The target was a nucleotidyltransferase family protein from Salinimonas.

Target sequence: MHCLQVVSAYRLPGAMIGAGFIRNMIWDALHHYTVASPLNDVDVVYFDKTDTSRDTEQEYEHRLAKHCPDVNWEVRNQARMHHYHNDAEYSDTGDGIKRWVELQTCVGVHLSGKQISWFAPYGLAENWKGEIRINPQFPRPTVYEERIKQKQWTERWPELTVIWP

Starting minibinder sequence: MTLTITETPHAGDNRRTVRLRRRPDDPADLLLITHLRIGLELEARGHKIHRMTADSITAEVTYTPINQ

Modelled complex:
Amino acid sequence: MHCLQVVSAYRLPGAMIGAGFIRNMIWDALHHYTVASPLNDVDVVYFDKTDTSRDTEQEYEHRLAKHCPDVNWEVRNQARMHHYHNDAEYSDTGDGIKRWVELQTCVGVHLSGKQISWFAPYGLAENWKGEIRINPQFPRPTVYEERIKQKQWTERWPELTVIWP
Amino acid sequence: MTLTITETPHAGDNRRTVRLRRRPDDPADLLLITHLRIGLELEARGHKIHRMTADSITAEVTYTPINQ
Repeated sequence: MHCLQVVSAYRLPGAMIGAGFIRNMIWDALHHYTVASPLNDVDVVYFDKTDTSRDTEQEYEHRLAKHCPDVNWEVRNQARMHHYHNDAEYSDTGDGIKRWVELQTCVGVHLSGKQISWFAPYGLAENWKGEIRINPQFPRPTVYEERIKQKQWTERWPELTVIWP
Repeated sequence: MTLTITETPHAGDNRRTVRLRRRPDDPADLLLITHLRIGLELEARGHKIHRMTADSITAEVTYTPINQ
């Protein structure tokens, strides 16, 4: 099943597939991998101020899992995420994406009808360098260091260079 | 790889369209992954992407090359 088509079909407001989807694809290209690397989670982000409950997010996760059971869906409404980060209130899905931990993770893709677009608020040039860097606009060094340890991206993608803050 | 990939120029301007087509028996995710990867690589080279479209069988990227 096409992950992006499934997400589009549920008509979540401002929905994108974010984080590892585009990031890992660029890393595969840099390593000349012709088979897509496994993605542990598919991160769906959306923006709906009228319903910020966790129950709604979980309901979407269950619906997506029924349609695509081989995918571990994580659905998160960006309209509630500023509380967890002590940020100013967000105005759209992009505000959430801009604040993710690694610069290379701050990307998303969406499908509207048949049209595919990506959202890269910092551009993609940094992704193509083969580096992993902290997001310099909203730096969270402790989280960055723990994610580098936990994810072990350089095992799958050995040509990447981790830049420590 | 079983995708059919073709590229044709537009009449009247310097745009080009890359078209992908999968066989019905091929994995559907291969079309999406290849489509997105082509678009990302074109943009990385500095080309201007005008449109990316896809359905379950076909996909297209329309772009203007940087060097014309």

All structures and binding outcomes described here came from computation rather than from experiment.

The first variant combined T53H and D55Y. Binder T53, on strand 3, had packed against target K114, and D55, in the adjoining loop, had formed a salt bridge with the same lysine. Per the model, binding fell sharply relative to the starting design. No reliable complex was obtained. Lost charge pairing or crowding by the larger rings may have been responsible, but the two substitutions could not be separated.

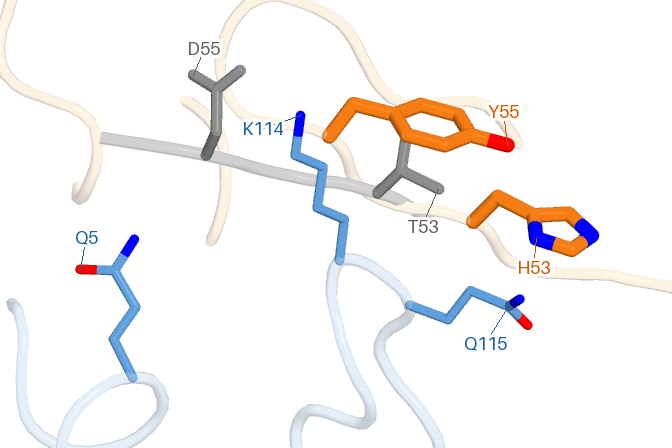
T53H and D55Y near target Q5, K114 and Q115, with old side chains in gray, new ones in orange and target residues in blue. Only one of the repeated predictions is pictured each time, with dashes for its possible hydrogen bonds; the discussion ignores those that don't recur across predictions.

E43K reversed a charge on binder helix 1, where the glutamate had packed against target W118 and hydrogen-bonded to it. Compared with the parent, still the starting design, predicted binding was far worse. The binder could not be placed with confidence. Lysine cannot accept a hydrogen bond from tryptophan, although its length or positive charge may have mattered as much.

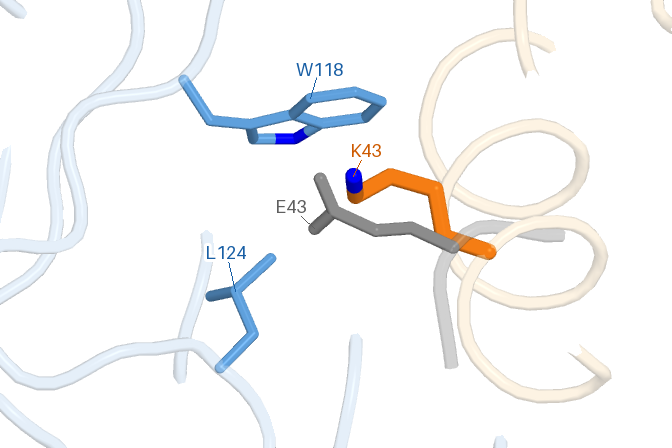
E43K with target W118 and L124.

H35L replaced a helix 1 histidine that had only grazed target I116. Modelled binding improved, and this variant became the parent. The leucine also made little contact with I116, but binder L36 now reached target V109 and binder D29 hydrogen-bonded to the backbone of target C3. The bond from binder E43 to target W118 was lost. The benefit was probably indirect, with leucine, a good helix former, helping to seat its neighbours.

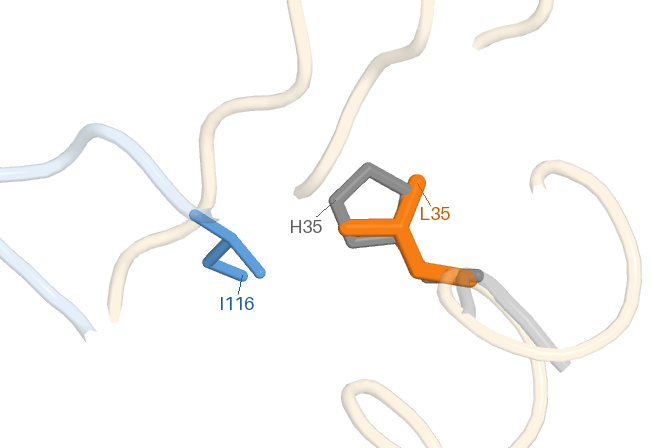
H35L beside target I116.

L31M and M52P were introduced together. Binder L31, on helix 1, had made no consistent target contact, whereas M52, on strand 3, had packed against target I116 and W118 and shared a backbone hydrogen bond with I116. Predicted affinity worsened. M31 likewise lacked steady contact, and P52 kept the methionine's interactions. Binder L40 lost its packing on target I26, while binder E43 regained its bond to W118. Proline fits poorly in most strands and may have strained this one, though its effect was not isolated.

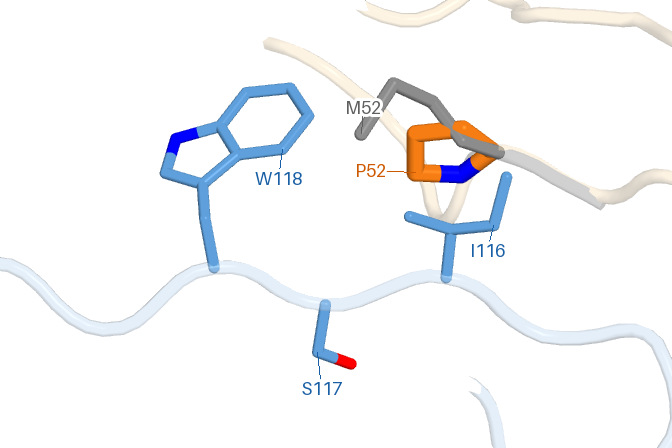
M52P with target I116, S117 and W118.

The next variant carried L35M and L36A on helix 1. Binder L35 had lain at the margin of target I116, and L36 had packed against target F21, M25 and V109. This variant was predicted to be a much weaker binder than the parent. M35 packed on I116, and A36 still touched F21 and M25 but no longer reached V109. The bond from binder D29 to target C3 disappeared, and that from binder E43 to target W118 returned. Alanine plausibly left the hydrophobic patch underfilled, although L35M may have contributed.

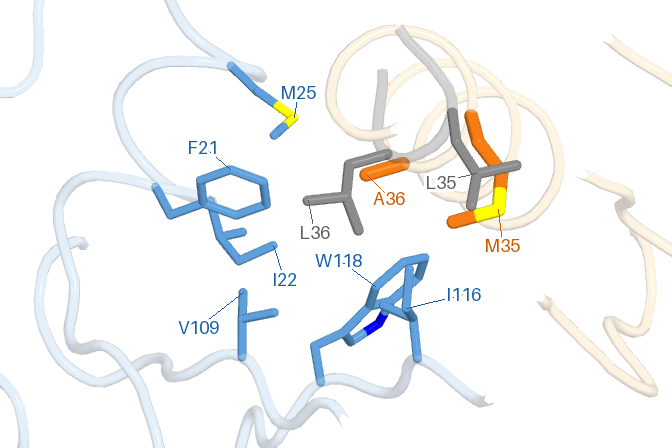
L36A and L35M with target F21, I22, M25, V109, I116 and W118.

A28G and S56V altered two binder loops. A28 had rested against target M1, and S56 had brushed target Q5. The resulting binder was expected to bind about as avidly as the parent, which was retained. G28 formed a backbone hydrogen bond to target H2, while V56 made only glancing contact with H2 and Q5. These peripheral exchanges apparently had little net value.

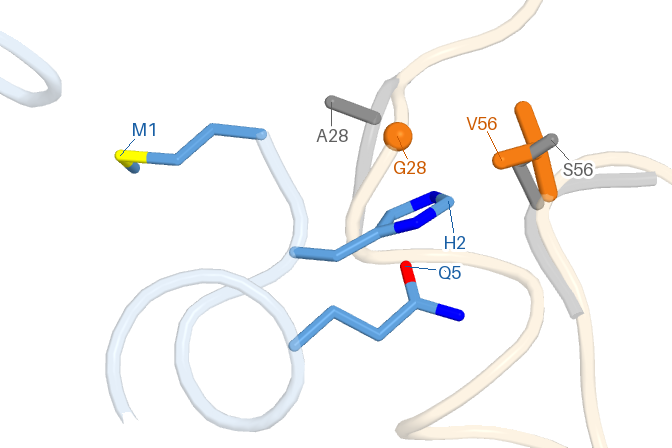
A28G and S56V near target M1, H2 and Q5.

A28G was then paired with A44F. Binder A28 had contacted target M1, and A44, on helix 1, had packed against target W128. In the model, binding moved neither up nor down appreciably. G28 only skimmed M1 and H2, F44 packed on W128, and binder E43 recovered its bond to target W118. The aromatic ring was accommodated but reached no new partner, suggesting that extra bulk here offered little.

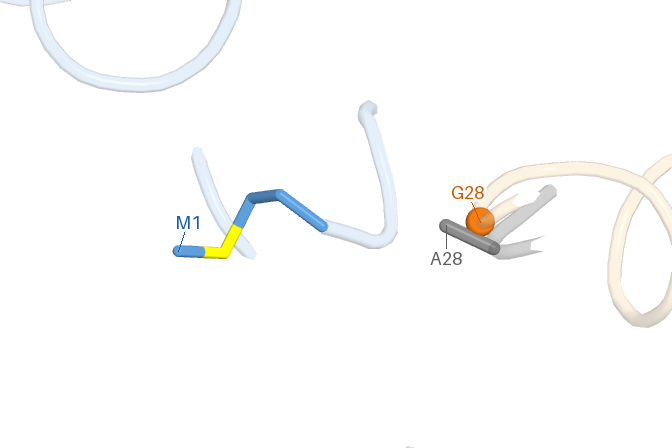
A28G beside target M1.

L31I and E41I both lay on helix 1. Binder L31 had no persistent partner, and E41 had packed against target A29. Against the parent, the pair was computed to be roughly equivalent in binding. I31 packed on target M1 and binder L32 gained target I116, but I41 left A29 and scarcely touched target W128. Small gains and losses at the rim may have cancelled.

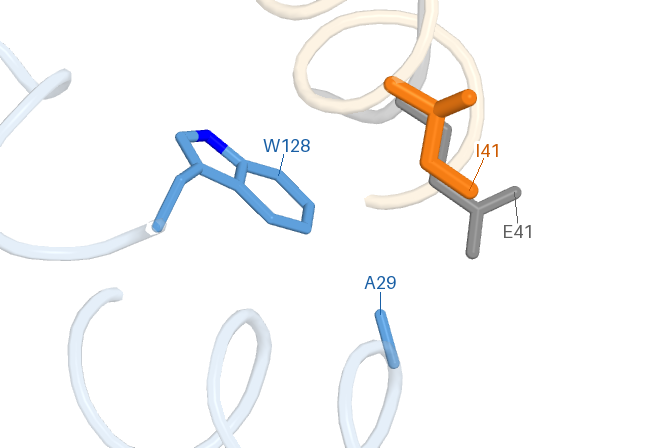
E41I with target A29 and W128.

L36M was combined with A44G. Binder L36 had packed against target F21, M25 and V109, and A44 against target W128. For this pair, predicted binding got better, and both substitutions were carried forward. M36 kept F21 and M25 and exchanged V109 for target W118, while G44 made only slight contact with W128. Binder L32 shifted from target L4 to Q5 and I116, and binder I33 met target H2. Binder D29 lost its bond to target C3, and binder E43 its packing on W118. Flexible methionine may have fitted the aromatic patch better, or glycine may have let the helix settle; neither was tested alone.

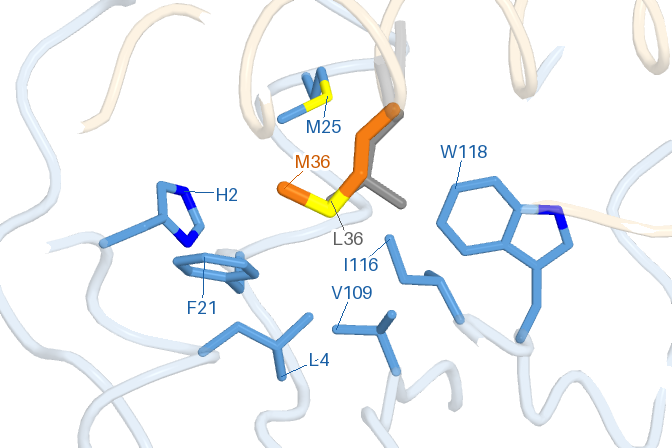
L36M with target H2, L4, F21, M25, V109, I116 and W118.

I33D and R45E added acidic residues to helix 1. Binder I33 had packed against target H2, and R45 had no stable target contact. Computed affinity improved, making this variant the new parent. D33 hydrogen-bonded to H2, while E45 remained without a steady partner. A carboxylate is a natural match for a histidine, so D33 was the likelier contributor, though R45E could have acted through overall charge.

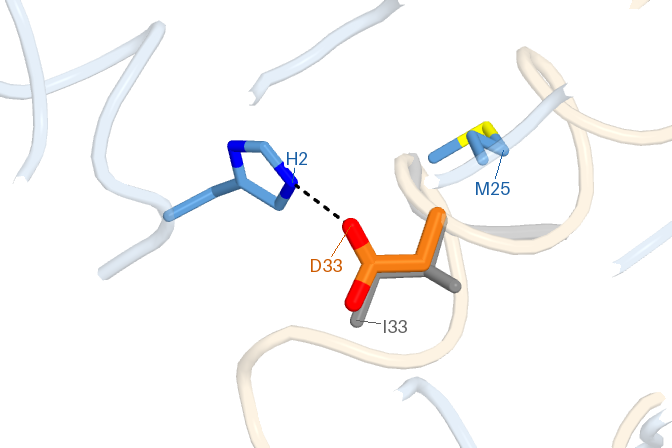
I33D with target H2 and M25.

M52Q placed a polar amide on strand 3, where the binder methionine had packed against target I116 and W118 and paired with the I116 backbone. The variant was a far weaker binder than the parent in the prediction. The binder shifted, leaving Q52 only faintly in contact with target Q5. Binder T53 lost target K114, and binder E41 and E43 moved from target A29 and W118 toward W128, with E43 also meeting target A125. Glutamine resembles methionine in size, so its polarity probably made it unsuitable for this nonpolar site.

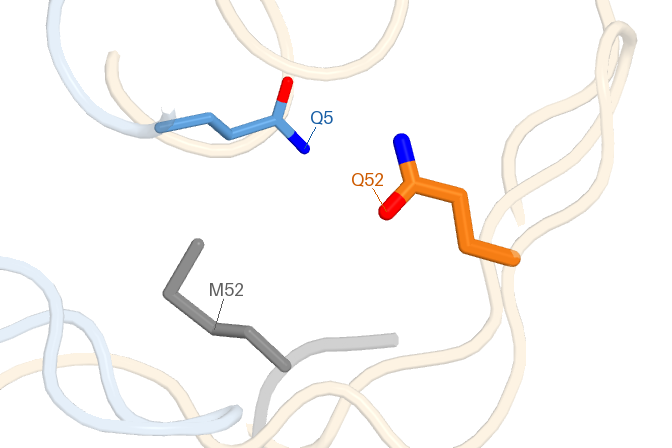
M52Q near target Q5, with the parent binder superimposed on the variant's pose.

D55E lengthened the binder loop residue that had packed against target K114 and formed a salt bridge with it. This binder was expected to hold the target about as tightly as the parent, and the substitution was not kept. E55 preserved both interactions, presumably because the loop and the flexible lysine could absorb an extra methylene group.

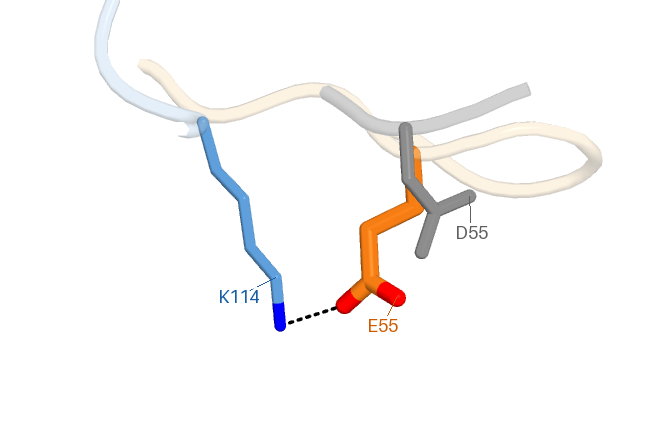
D55E with target K114.

D33N and M52Y were made together. Binder D33 had hydrogen-bonded to target H2, and M52 had lain against target I116 and W118 while bonding to the I116 backbone. According to the model, binding dropped steeply. No dependable pose emerged. The earlier sensitivity of position 52 pointed to the bulky tyrosine, but removing the charge at position 33 may have added to the loss.

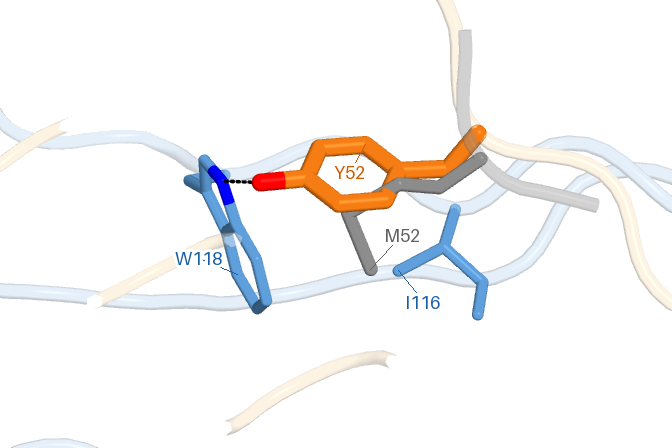
M52Y with target I116 and W118.

M52W alone put a large aromatic residue in place of the binder methionine that contacted target I116 and W118. Relative to the parent, predicted binding was much worse. W52 retained the packing and the backbone hydrogen bond, and the only interaction lost was the bond from binder E43 to W118. The contacts did not explain so large a decline. Together with the other variants at this position, it suggested a need for a nonpolar side chain that was also slender and flexible.

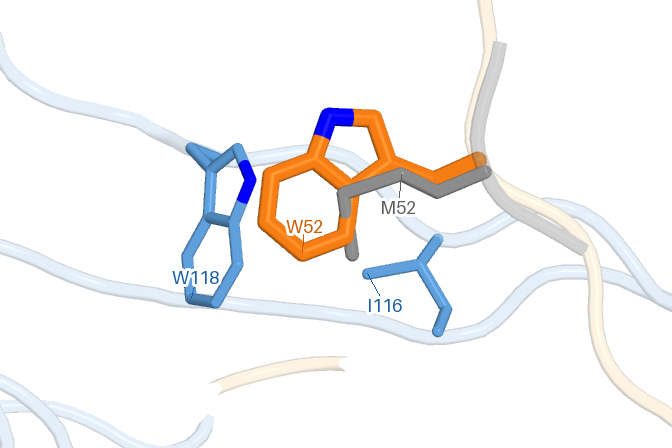
M52W with target I116 and W118.

E43Q and D55S removed two negative charges. Binder E43 had hydrogen-bonded to target W118, and D55 had packed and paired with target K114. Modelled binding stayed about where it was, and the parent was kept. Q43 packed on target L124 and hydrogen-bonded to target W128, whereas S55 left K114 and merely brushed target Q5. Neither charge appeared essential, although the new glutamine contacts may have offset the lost salt bridge.

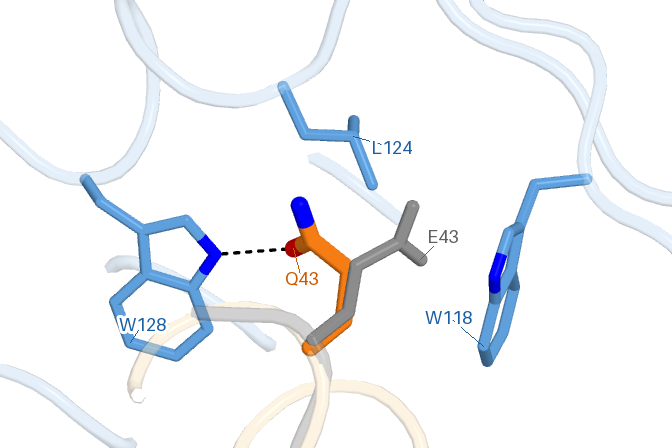
E43Q with target W118, L124 and W128.

R37D and E43N shortened two helix 1 side chains. Binder R37 had packed against target M25 and A29 and hydrogen-bonded to the backbone of target Y33, while E43 had bonded to target W118. Predicted affinity worsened greatly. The model gave no trustworthy arrangement of the complex. Aspartate lacks the reach and hydrogen-bond donors of arginine and might have been repelled by nearby target D28. Asparagine may also have been too short at position 43, so the cause remained ambiguous.

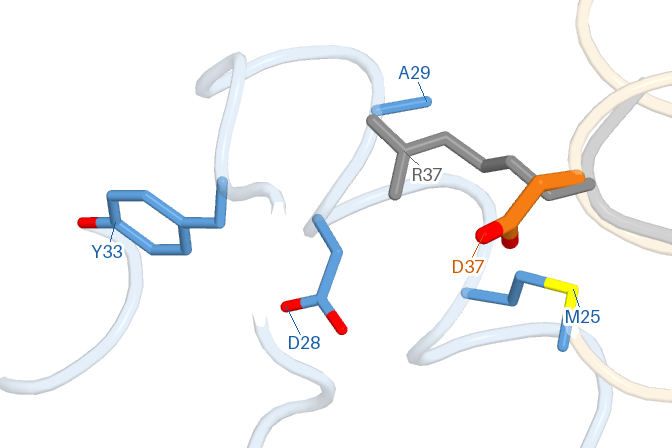
R37D with target M25, D28, A29 and Y33, with the variant superimposed on the parent's pose.

D33I restored the original isoleucine in place of the binder aspartate that had hydrogen-bonded to target H2, leaving E45 unchanged. This variant was predicted to be a weaker binder than the parent. I33 packed on target M25 instead, and binder R37 lost its contact with M25. Binder L32 moved from target H2 and Q5 to L4. New contacts from binder A28 to the backbone of target M1 and from binder M36 to target V109 evidently did not compensate. The reversion supported a contribution from D33 itself, probably through its bond to H2.

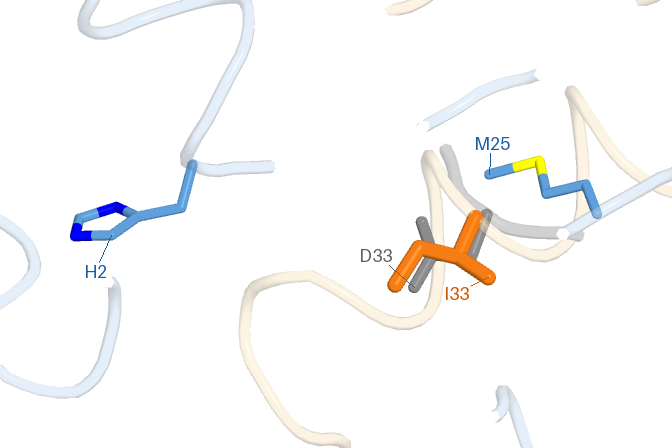
D33I with target H2 and M25.

The best design overall carried I33D, H35L, L36M, A44G and R45E. It had a confidently modelled interface and was predicted to bind far better than the starting design.

Final sequence: MTLTITETPHAGDNRRTVRLRRRPDDPADLLLDTLMRIGLELEGEGHKIHRMTADSITAEVTYTPINQ

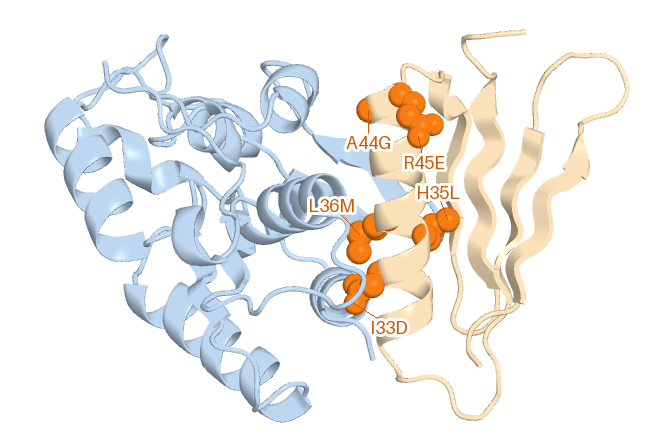
The final complex, with the target in pale blue, the binder in pale orange and side chains that differ from the start as orange spheres.

Overall, the predictions favored a binder that covered the hydrophobic surface formed by target F21, I22, M25, I26, I116 and W118 with sizeable, nonaromatic side chains: methionine at binder position 36, leucine at 40 and methionine at 52. Position 52 appeared especially selective, as every replacement tried was predicted to weaken binding, with glutamine and tryptophan each doing so alone. Backbone hydrogen bonds from binder M52 and A54 to target I116 and K114 held strand 3 alongside. Leucine was preferred to histidine at binder position 35, despite little direct contact.

Around this core, the predictions favored aspartate at binder position 33 for target H2, arginine at 37 for target M25, A29 and the Y33 backbone, and glutamate or possibly glutamine at 43 near the target tryptophans. Either acid served at binder position 55 opposite target K114, while positions 28, 31, 41, 44 and 56 appeared tolerant. The models argued against lysine at 43 and polar or aromatic residues at 52. On evidence from paired substitutions only, they also disfavored alanine at 36, aspartate at 37, asparagine at 43, proline at 52 and bulky rings at 53 and 55.